# Recognition of a Bacillaceae DUF1643 protein by a minibinder

The surface covered by the binder took in a stretch of strand, nearby helices and several loops of a DUF1643 domain-containing protein from Bacillaceae. Nonpolar and aromatic side chains lay there among charged and polar ones.

Target sequence: MGEKRLNRFGLNCTWDEGRGKVTFILCNHSIGDEGQADLTLRRCVNYARNWGYGSLDVVNLFPQITTDPSALIESQESRQGENDSYIIRSIEGADRVIFGWGEVEKRIPKRAGEVKALVPTEKQFCLSRTANGKYPRHPSRLRRDLLPVSWG

The binder was a 94-residue miniprotein of helices and strands, which at the outset could not be placed reliably on the target.

Starting design: MKKYKKIFKKFFKKLIKELKKTKNDSEALEVANKYEQELNKFLGKKAYFKIFVEYEDGKLFLTVGVMDGENLELSEKILKLILKEFEELLKLLE

Computed backbone of the complex, before any changes:
Amino acid sequence: MGEKRLNRFGLNCTWDEGRGKVTFILCNHSIGDEGQADLTLRRCVNYARNWGYGSLDVVNLFPQITTDPSALIESQESRQGENDSYIIRSIEGADRVIFGWGEVEKRIPKRAGEVKALVPTEKQFCLSRTANGKYPRHPSRLRRDLLPVSWG
Amino acid sequence: MKKYKKIFKKFFKKLIKELKKTKNDSEALEVANKYEQELNKFLGKKAYFKIFVEYEDGKLFLTVGVMDGENLELSEKILKLILKEFEELLKLLE
């Protein structure tokens, strides 16, 4: 085991400061720059640009970088306080906040609820809900032409 | 930040020059990945540079982002540097 754990708090992309910011909240970063993680980030950039924003944050429920969601724990992570501070700053600067962590919320309902509570109701959005209406769908594999819909 | 400014300016100029030779998403992504890997090798684990490219209606769009690594303040400084110094270079893609 003994491996070093890499922590990432977020991604920011800015291409036109005068056009406002959108924040996506996902579950966690994945390791590497390949495959699904890069496609997810690219999709978030495309949504932000298509909606007319000039800046994007992608932040995460957990700072832990892993491709294995079962390694995530609904508990105090050593860097969770720093991660929360980053999330809060991102929310304050955003015109809209897009929930997109998916059904992983089933395993981490307390953490998801804590983060939802940080976002003012008028800023709470998602791309789409899962079929049962309970969870905000992850951006990967969704249509590129979606508009944000109110969450709450 | 002086050494980062010099390195990024060099890489962005080369990146833009090579991107102008591309014709589609696939070619542009290959170029972007090449330069992303080189920049991230230089940054180590202090921060991570991300380069996004897309063709839309025959026009290439370039977006750059910075992810936090082991040096949490560096990512903010790098992003500010990109916005301040390279905005004009990015316009070369039009």

All structures here were computed rather than measured, and every verdict on binding was a prediction drawn from a modeled interface. Each variant was made from the working design, the best so far, and compared with it.

## The binder's strands and second helix

Changing F to Y at position 52, in the binder's first strand, made computed binding go down. Tyrosine adds a polar hydroxyl to the ring, but neither version had a dependable placement, so no contact could explain the result. F52 stayed.

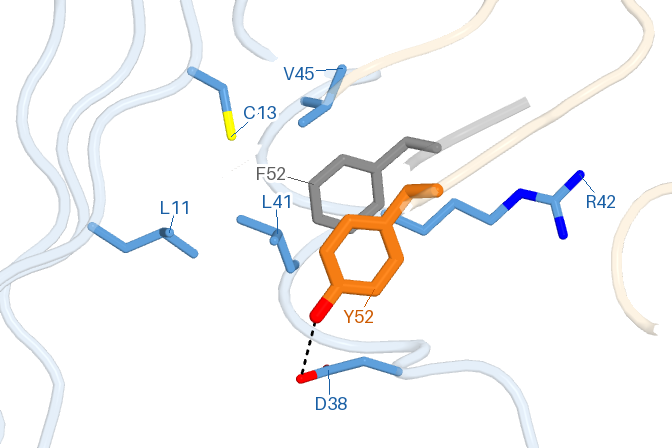
F to Y at position 52, with the old side chain gray, the new one orange, and target L11, C13, D38, L41, R42 and V45 blue. In every panel, a dashed line is a polar contact in that particular model; only those that persist from model to model count as bonds in the text.

A variant with D to N at position 25 and E to R at position 36, both in the second helix, ranked lower and was dropped. Both edits made the binder more positive. Its placement remained uncertain, and their effects could not be separated.

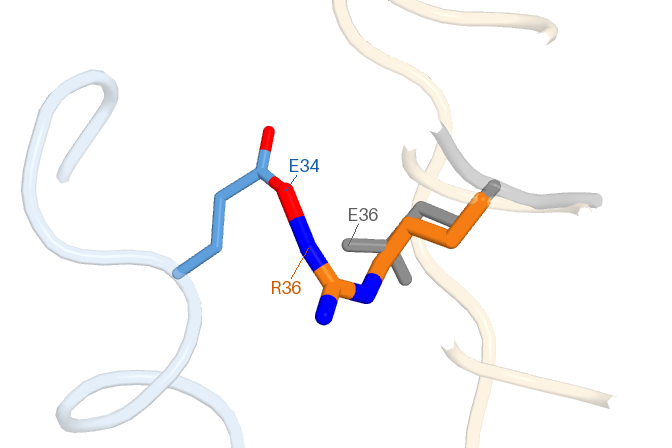
E to R at position 36 near target E34, with the old binder laid onto the new pose.

Two second-strand edits, T to M at position 63 and D to P at position 68, together made computed binding go up. The binder now took a defined position, with M63 against target C13, W15 and V45, and P68 against target Y86. Each edit replaced a polar side chain with a nonpolar one, which plausibly suited these partners, though neither could be credited alone. Both entered the working design.

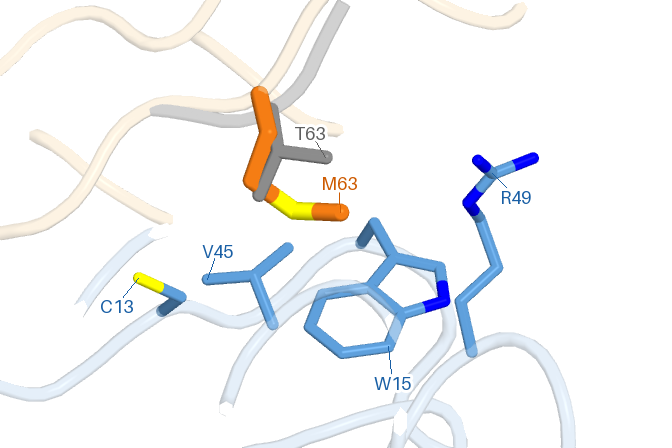
T to M at position 63, with target C13, W15, V45 and R49.

## The binder's third helix and its neighbors

The edit L to K at position 90, in the third helix, was predicted to be neutral. Leucine had only grazed target W15, whereas lysine formed a hydrogen bond to that residue's backbone. Such a bond must compete with water, which may explain the lack of gain. L90 was retained.

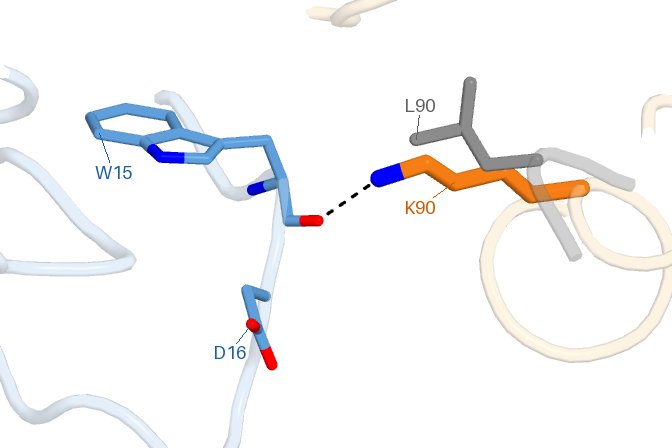
L to K at position 90, with target W15 and D16.

With E to D at position 70, in the loop before that helix, computed binding was about unchanged. A faint contact with target R79 became a hydrogen bond from the binder's backbone. The charge was preserved and side-chain length apparently mattered little, so the working design kept E70.

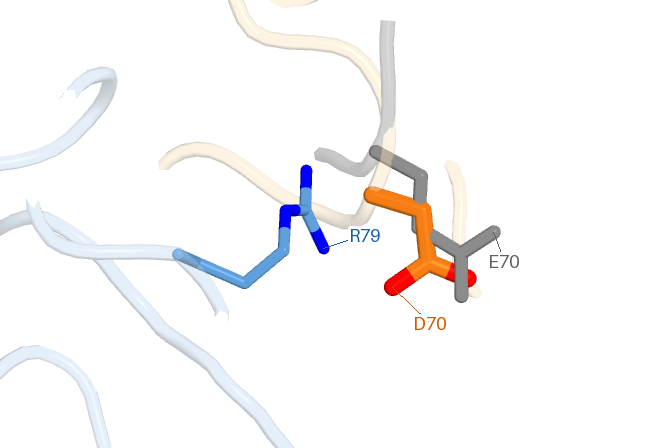
E to D at position 70 beside target R79.

Combining V to N at position 66, in the second strand, with E to Y at position 87, in the third helix, left the ranking about level. N66 preserved valine's backbone-to-backbone hydrogen bond with target N12 and added a side-chain bond to the same backbone. Y87 removed a negative charge near target D16 and E17 and bonded to the backbone of target T14. Elsewhere, binder E54 gained a salt bridge to target R49, while binder F52 left target L11. Gains and losses may have canceled, and neither edit was kept.

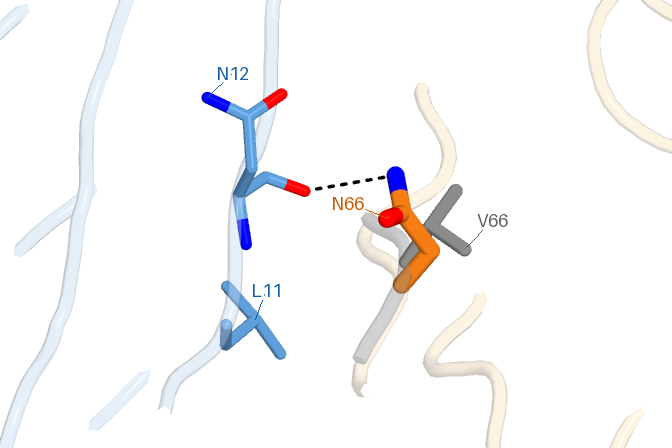
V to N at position 66, with target L11 and N12.

The pairing of V to W at position 66 with L to A at position 72 made the binder far less likely to bind, by the model. V66 had bonded to the backbone of target N12, and L72, in the third helix, had rested on target F9 and E82. The variant could no longer be placed reliably and was discarded. Crowding by tryptophan, loss of leucine's packing, or both could have been responsible.

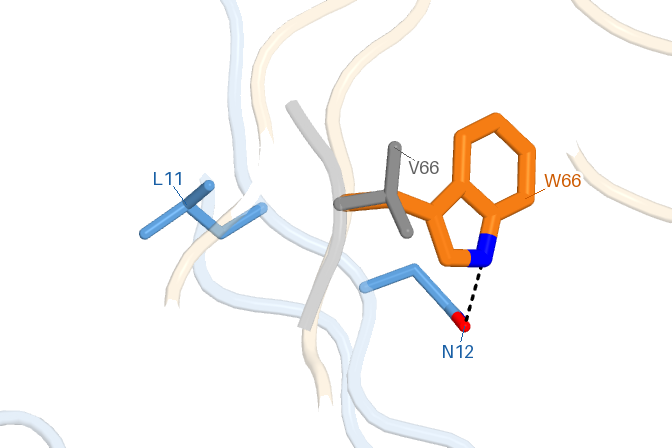
V to W at position 66, with target L11 and N12.

L to K at position 79, in the third helix, was predicted to be beneficial. Leucine had made no lasting contact, whereas lysine lay against target N12, whose polar amide probably suited a long side chain with a charged tip. The gain came even though binder F52 and M63 lost contact with target C13 and binder E76 lost its salt bridge to target R89. K79 was carried forward.

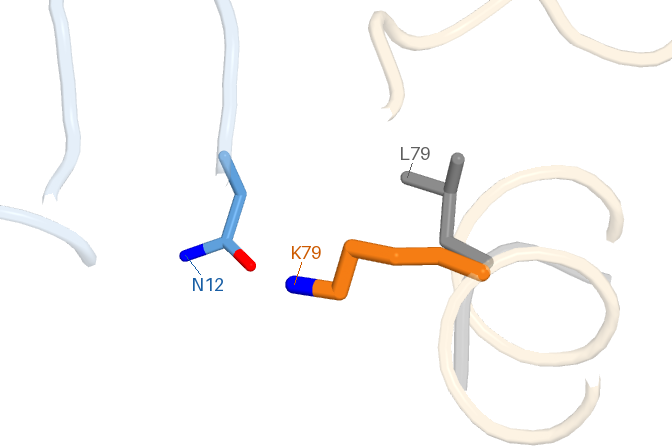
L to K at position 79 beside target N12.

## Along the binder's second strand

Computed binding went down with M to V at position 67 and P to N at position 68. V67 still met target L11 but exchanged target G10 for R8. N68 stayed against target F9 and Y86, adding a hydrogen bond to Y86 and a backbone-to-backbone bond with target G10. Among other shifts, binder F52 lost target L11 and binder E70 lost a bond to target R79. Proline's rigidity or methionine's reach may have been worth more than the new bonds, and both residues stayed.

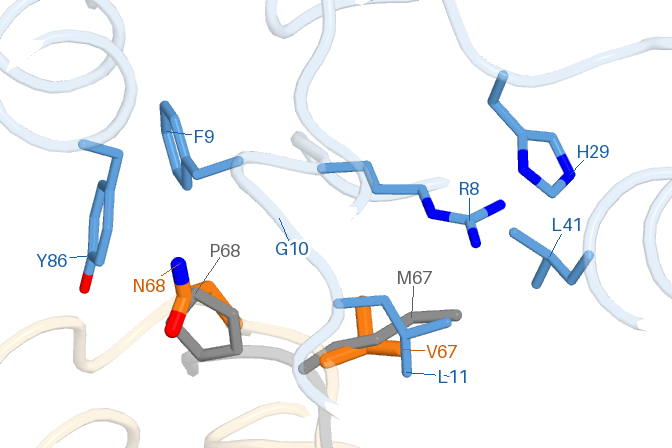
P to N at position 68 and M to V at position 67, with target R8, F9, G10, L11, H29, L41 and Y86.

G to E at position 65 was predicted to be strongly deleterious. Glycine had lightly brushed target L11, N12 and C13, and with glutamate the binder had no settled position. There was probably too little room so near the target's strand for a long, charged side chain. G65 remained.

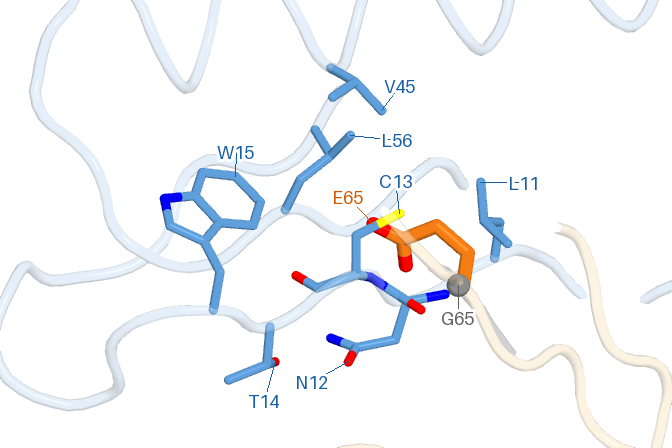
G to E at position 65, with the variant laid onto the earlier design's pose among target L11 through W15, V45 and L56.

The variant carrying only V to F at position 66 ranked lower and was set aside. The backbone bond with target N12 survived, and binder F52 even gained target C13, so the contacts did not explain the decline. Taken with the tryptophan variant, it suggested that a large aromatic ring fitted this position poorly.

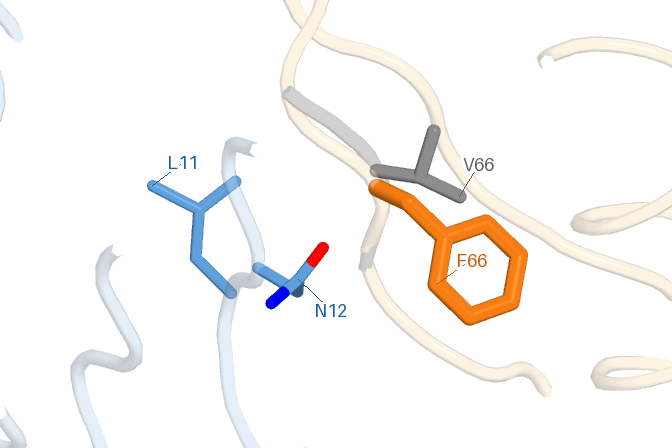
V to F at position 66, with target L11 and N12.

## The target's strand and adjoining helix

After L to F at position 83, in its third helix, the binder was more likely to bind, by the model. Leucine had met only target T14, while the ring spread across target N12, C13 and T14, and this broader cover probably helped. Binder E56 also gained salt bridges to target R42 and R144. Binder F52 moved from target R42 and V45 to D38, which lost its salt bridge with binder K50. F83 joined the working design.

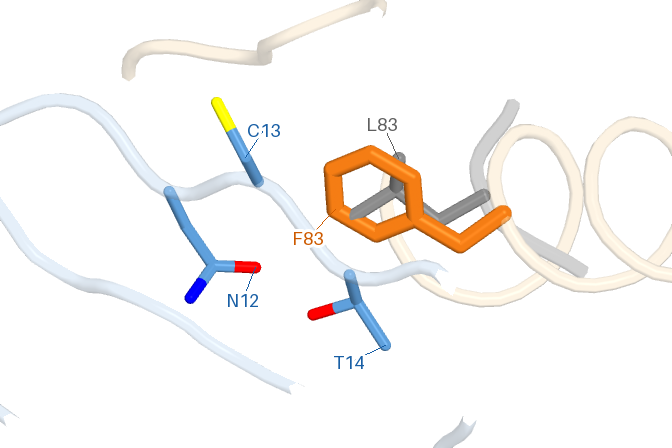
L to F at position 83, with target N12, C13 and T14.

Computed binding went down sharply with L to M at position 62, in the second strand. Leucine's marginal contact with target R49 disappeared. Amid other rearrangements, binder E56 lost target R144 and binder E87 lost target W15. The direct contact seemed too slight to explain so large a fall, so leucine may have supported the binder's own fold. It was retained.

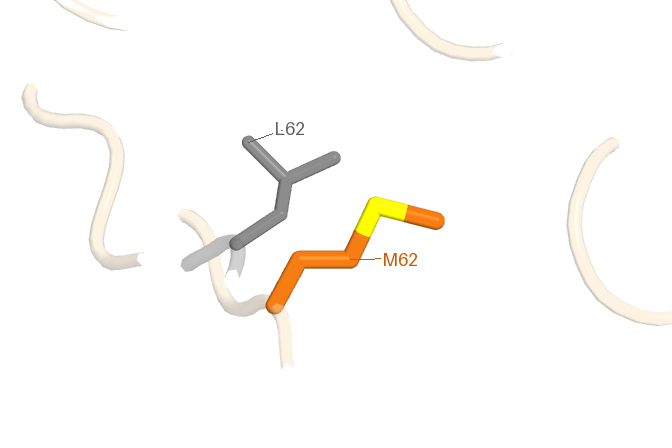
L to M at position 62, with no target residue near enough to be drawn.

With M to A at position 63, the variant ranked higher and became the working design. Methionine had contacted target C13, W15 and V45, whereas alanine reached only W15. The binder shifted: its F52 left target D38 for C13, R42 and V45, and its E54 and E56 lost salt bridges to target R42. A small nonpolar side chain may have made room for F52 to settle. Methionine had earlier replaced polar threonine only alongside another edit, so its bulk had never been shown to help.

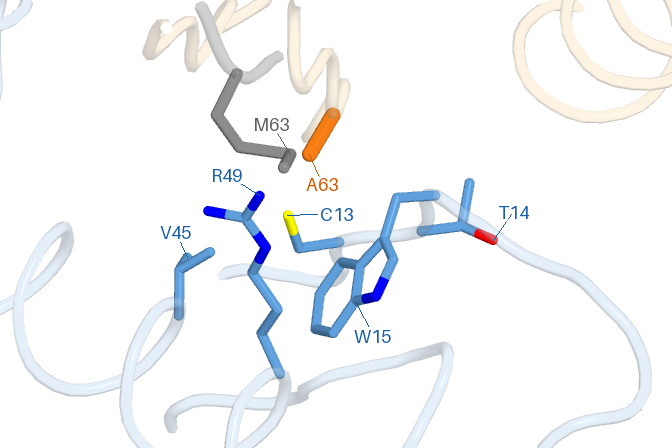
M to A at position 63, with target C13, T14, W15, V45 and R49.

In the first strand, I to K at position 51 and V to I at position 53 were jointly predicted to be neutral. Neither residue at 51 engaged the target consistently. The backbone hydrogen bond from V53 to target R42 gave way to a glancing contact, perhaps offset by a new salt bridge from binder E54 to that arginine. Neither edit was adopted.

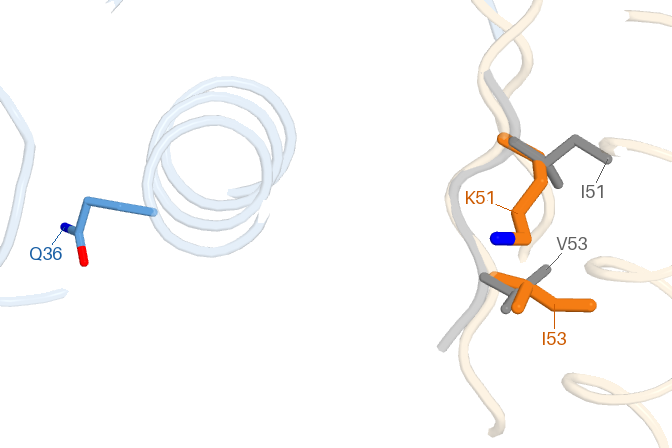
V to I at position 53 and I to K at position 51, with target Q36.

## The whole interface

The best design carried T to A at position 63, D to P at position 68, L to K at position 79 and L to F at position 83. It ranked far higher than the start, and its interface was predicted with confidence.

Final design: MKKYKKIFKKFFKKLIKELKKTKNDSEALEVANKYEQELNKFLGKKAYFKIFVEYEDGKLFLAVGVMPGENLELSEKIKKLIFKEFEELLKLLE

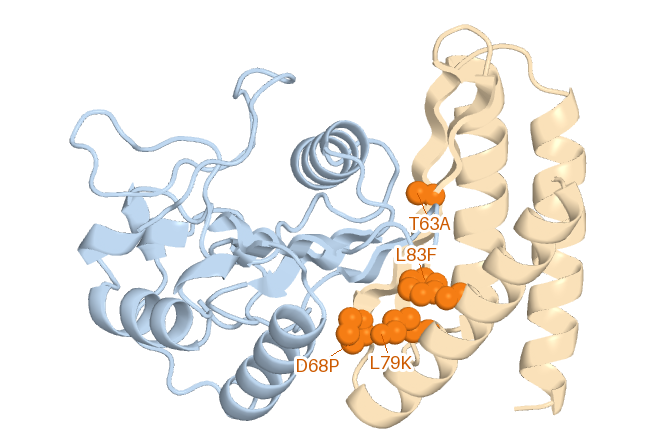
The final complex, with the target pale blue, the binder pale orange, and side chains that differ from the start as orange spheres.

The predictions favored a binder strand paired with the target's, through backbone bonds from binder V64 and V66 to target T14 and N12. Along it they favored small residues, alanine at 63 and glycine at 65, followed by nonpolar M67 and P68. Binder P68 and L72 both covered target F9.

Aromatic side chains flanked this pairing. Binder F52 lay on target L11, C13, L41, R42 and V45, binder F61 on target W15, V45 and R49, and binder F83 across target N12 to T14. Polar contacts completed the modeled interface: binder K79 hydrogen-bonded to target N12, and salt bridges joined binder E54 and E56 to target R49, binder E76 to target R89, and binder K91 to target E17.

The predictions disfavored glutamate at binder position 65, methionine at 62, a large aromatic at 66 and, in the starting design, tyrosine at 52. Replacing M67, P68 or L72 also ranked lower, though only in paired edits. Added hydrogen bonds were not enough to raise computed binding, which appeared to depend more on side chains sized to fit around the paired strands.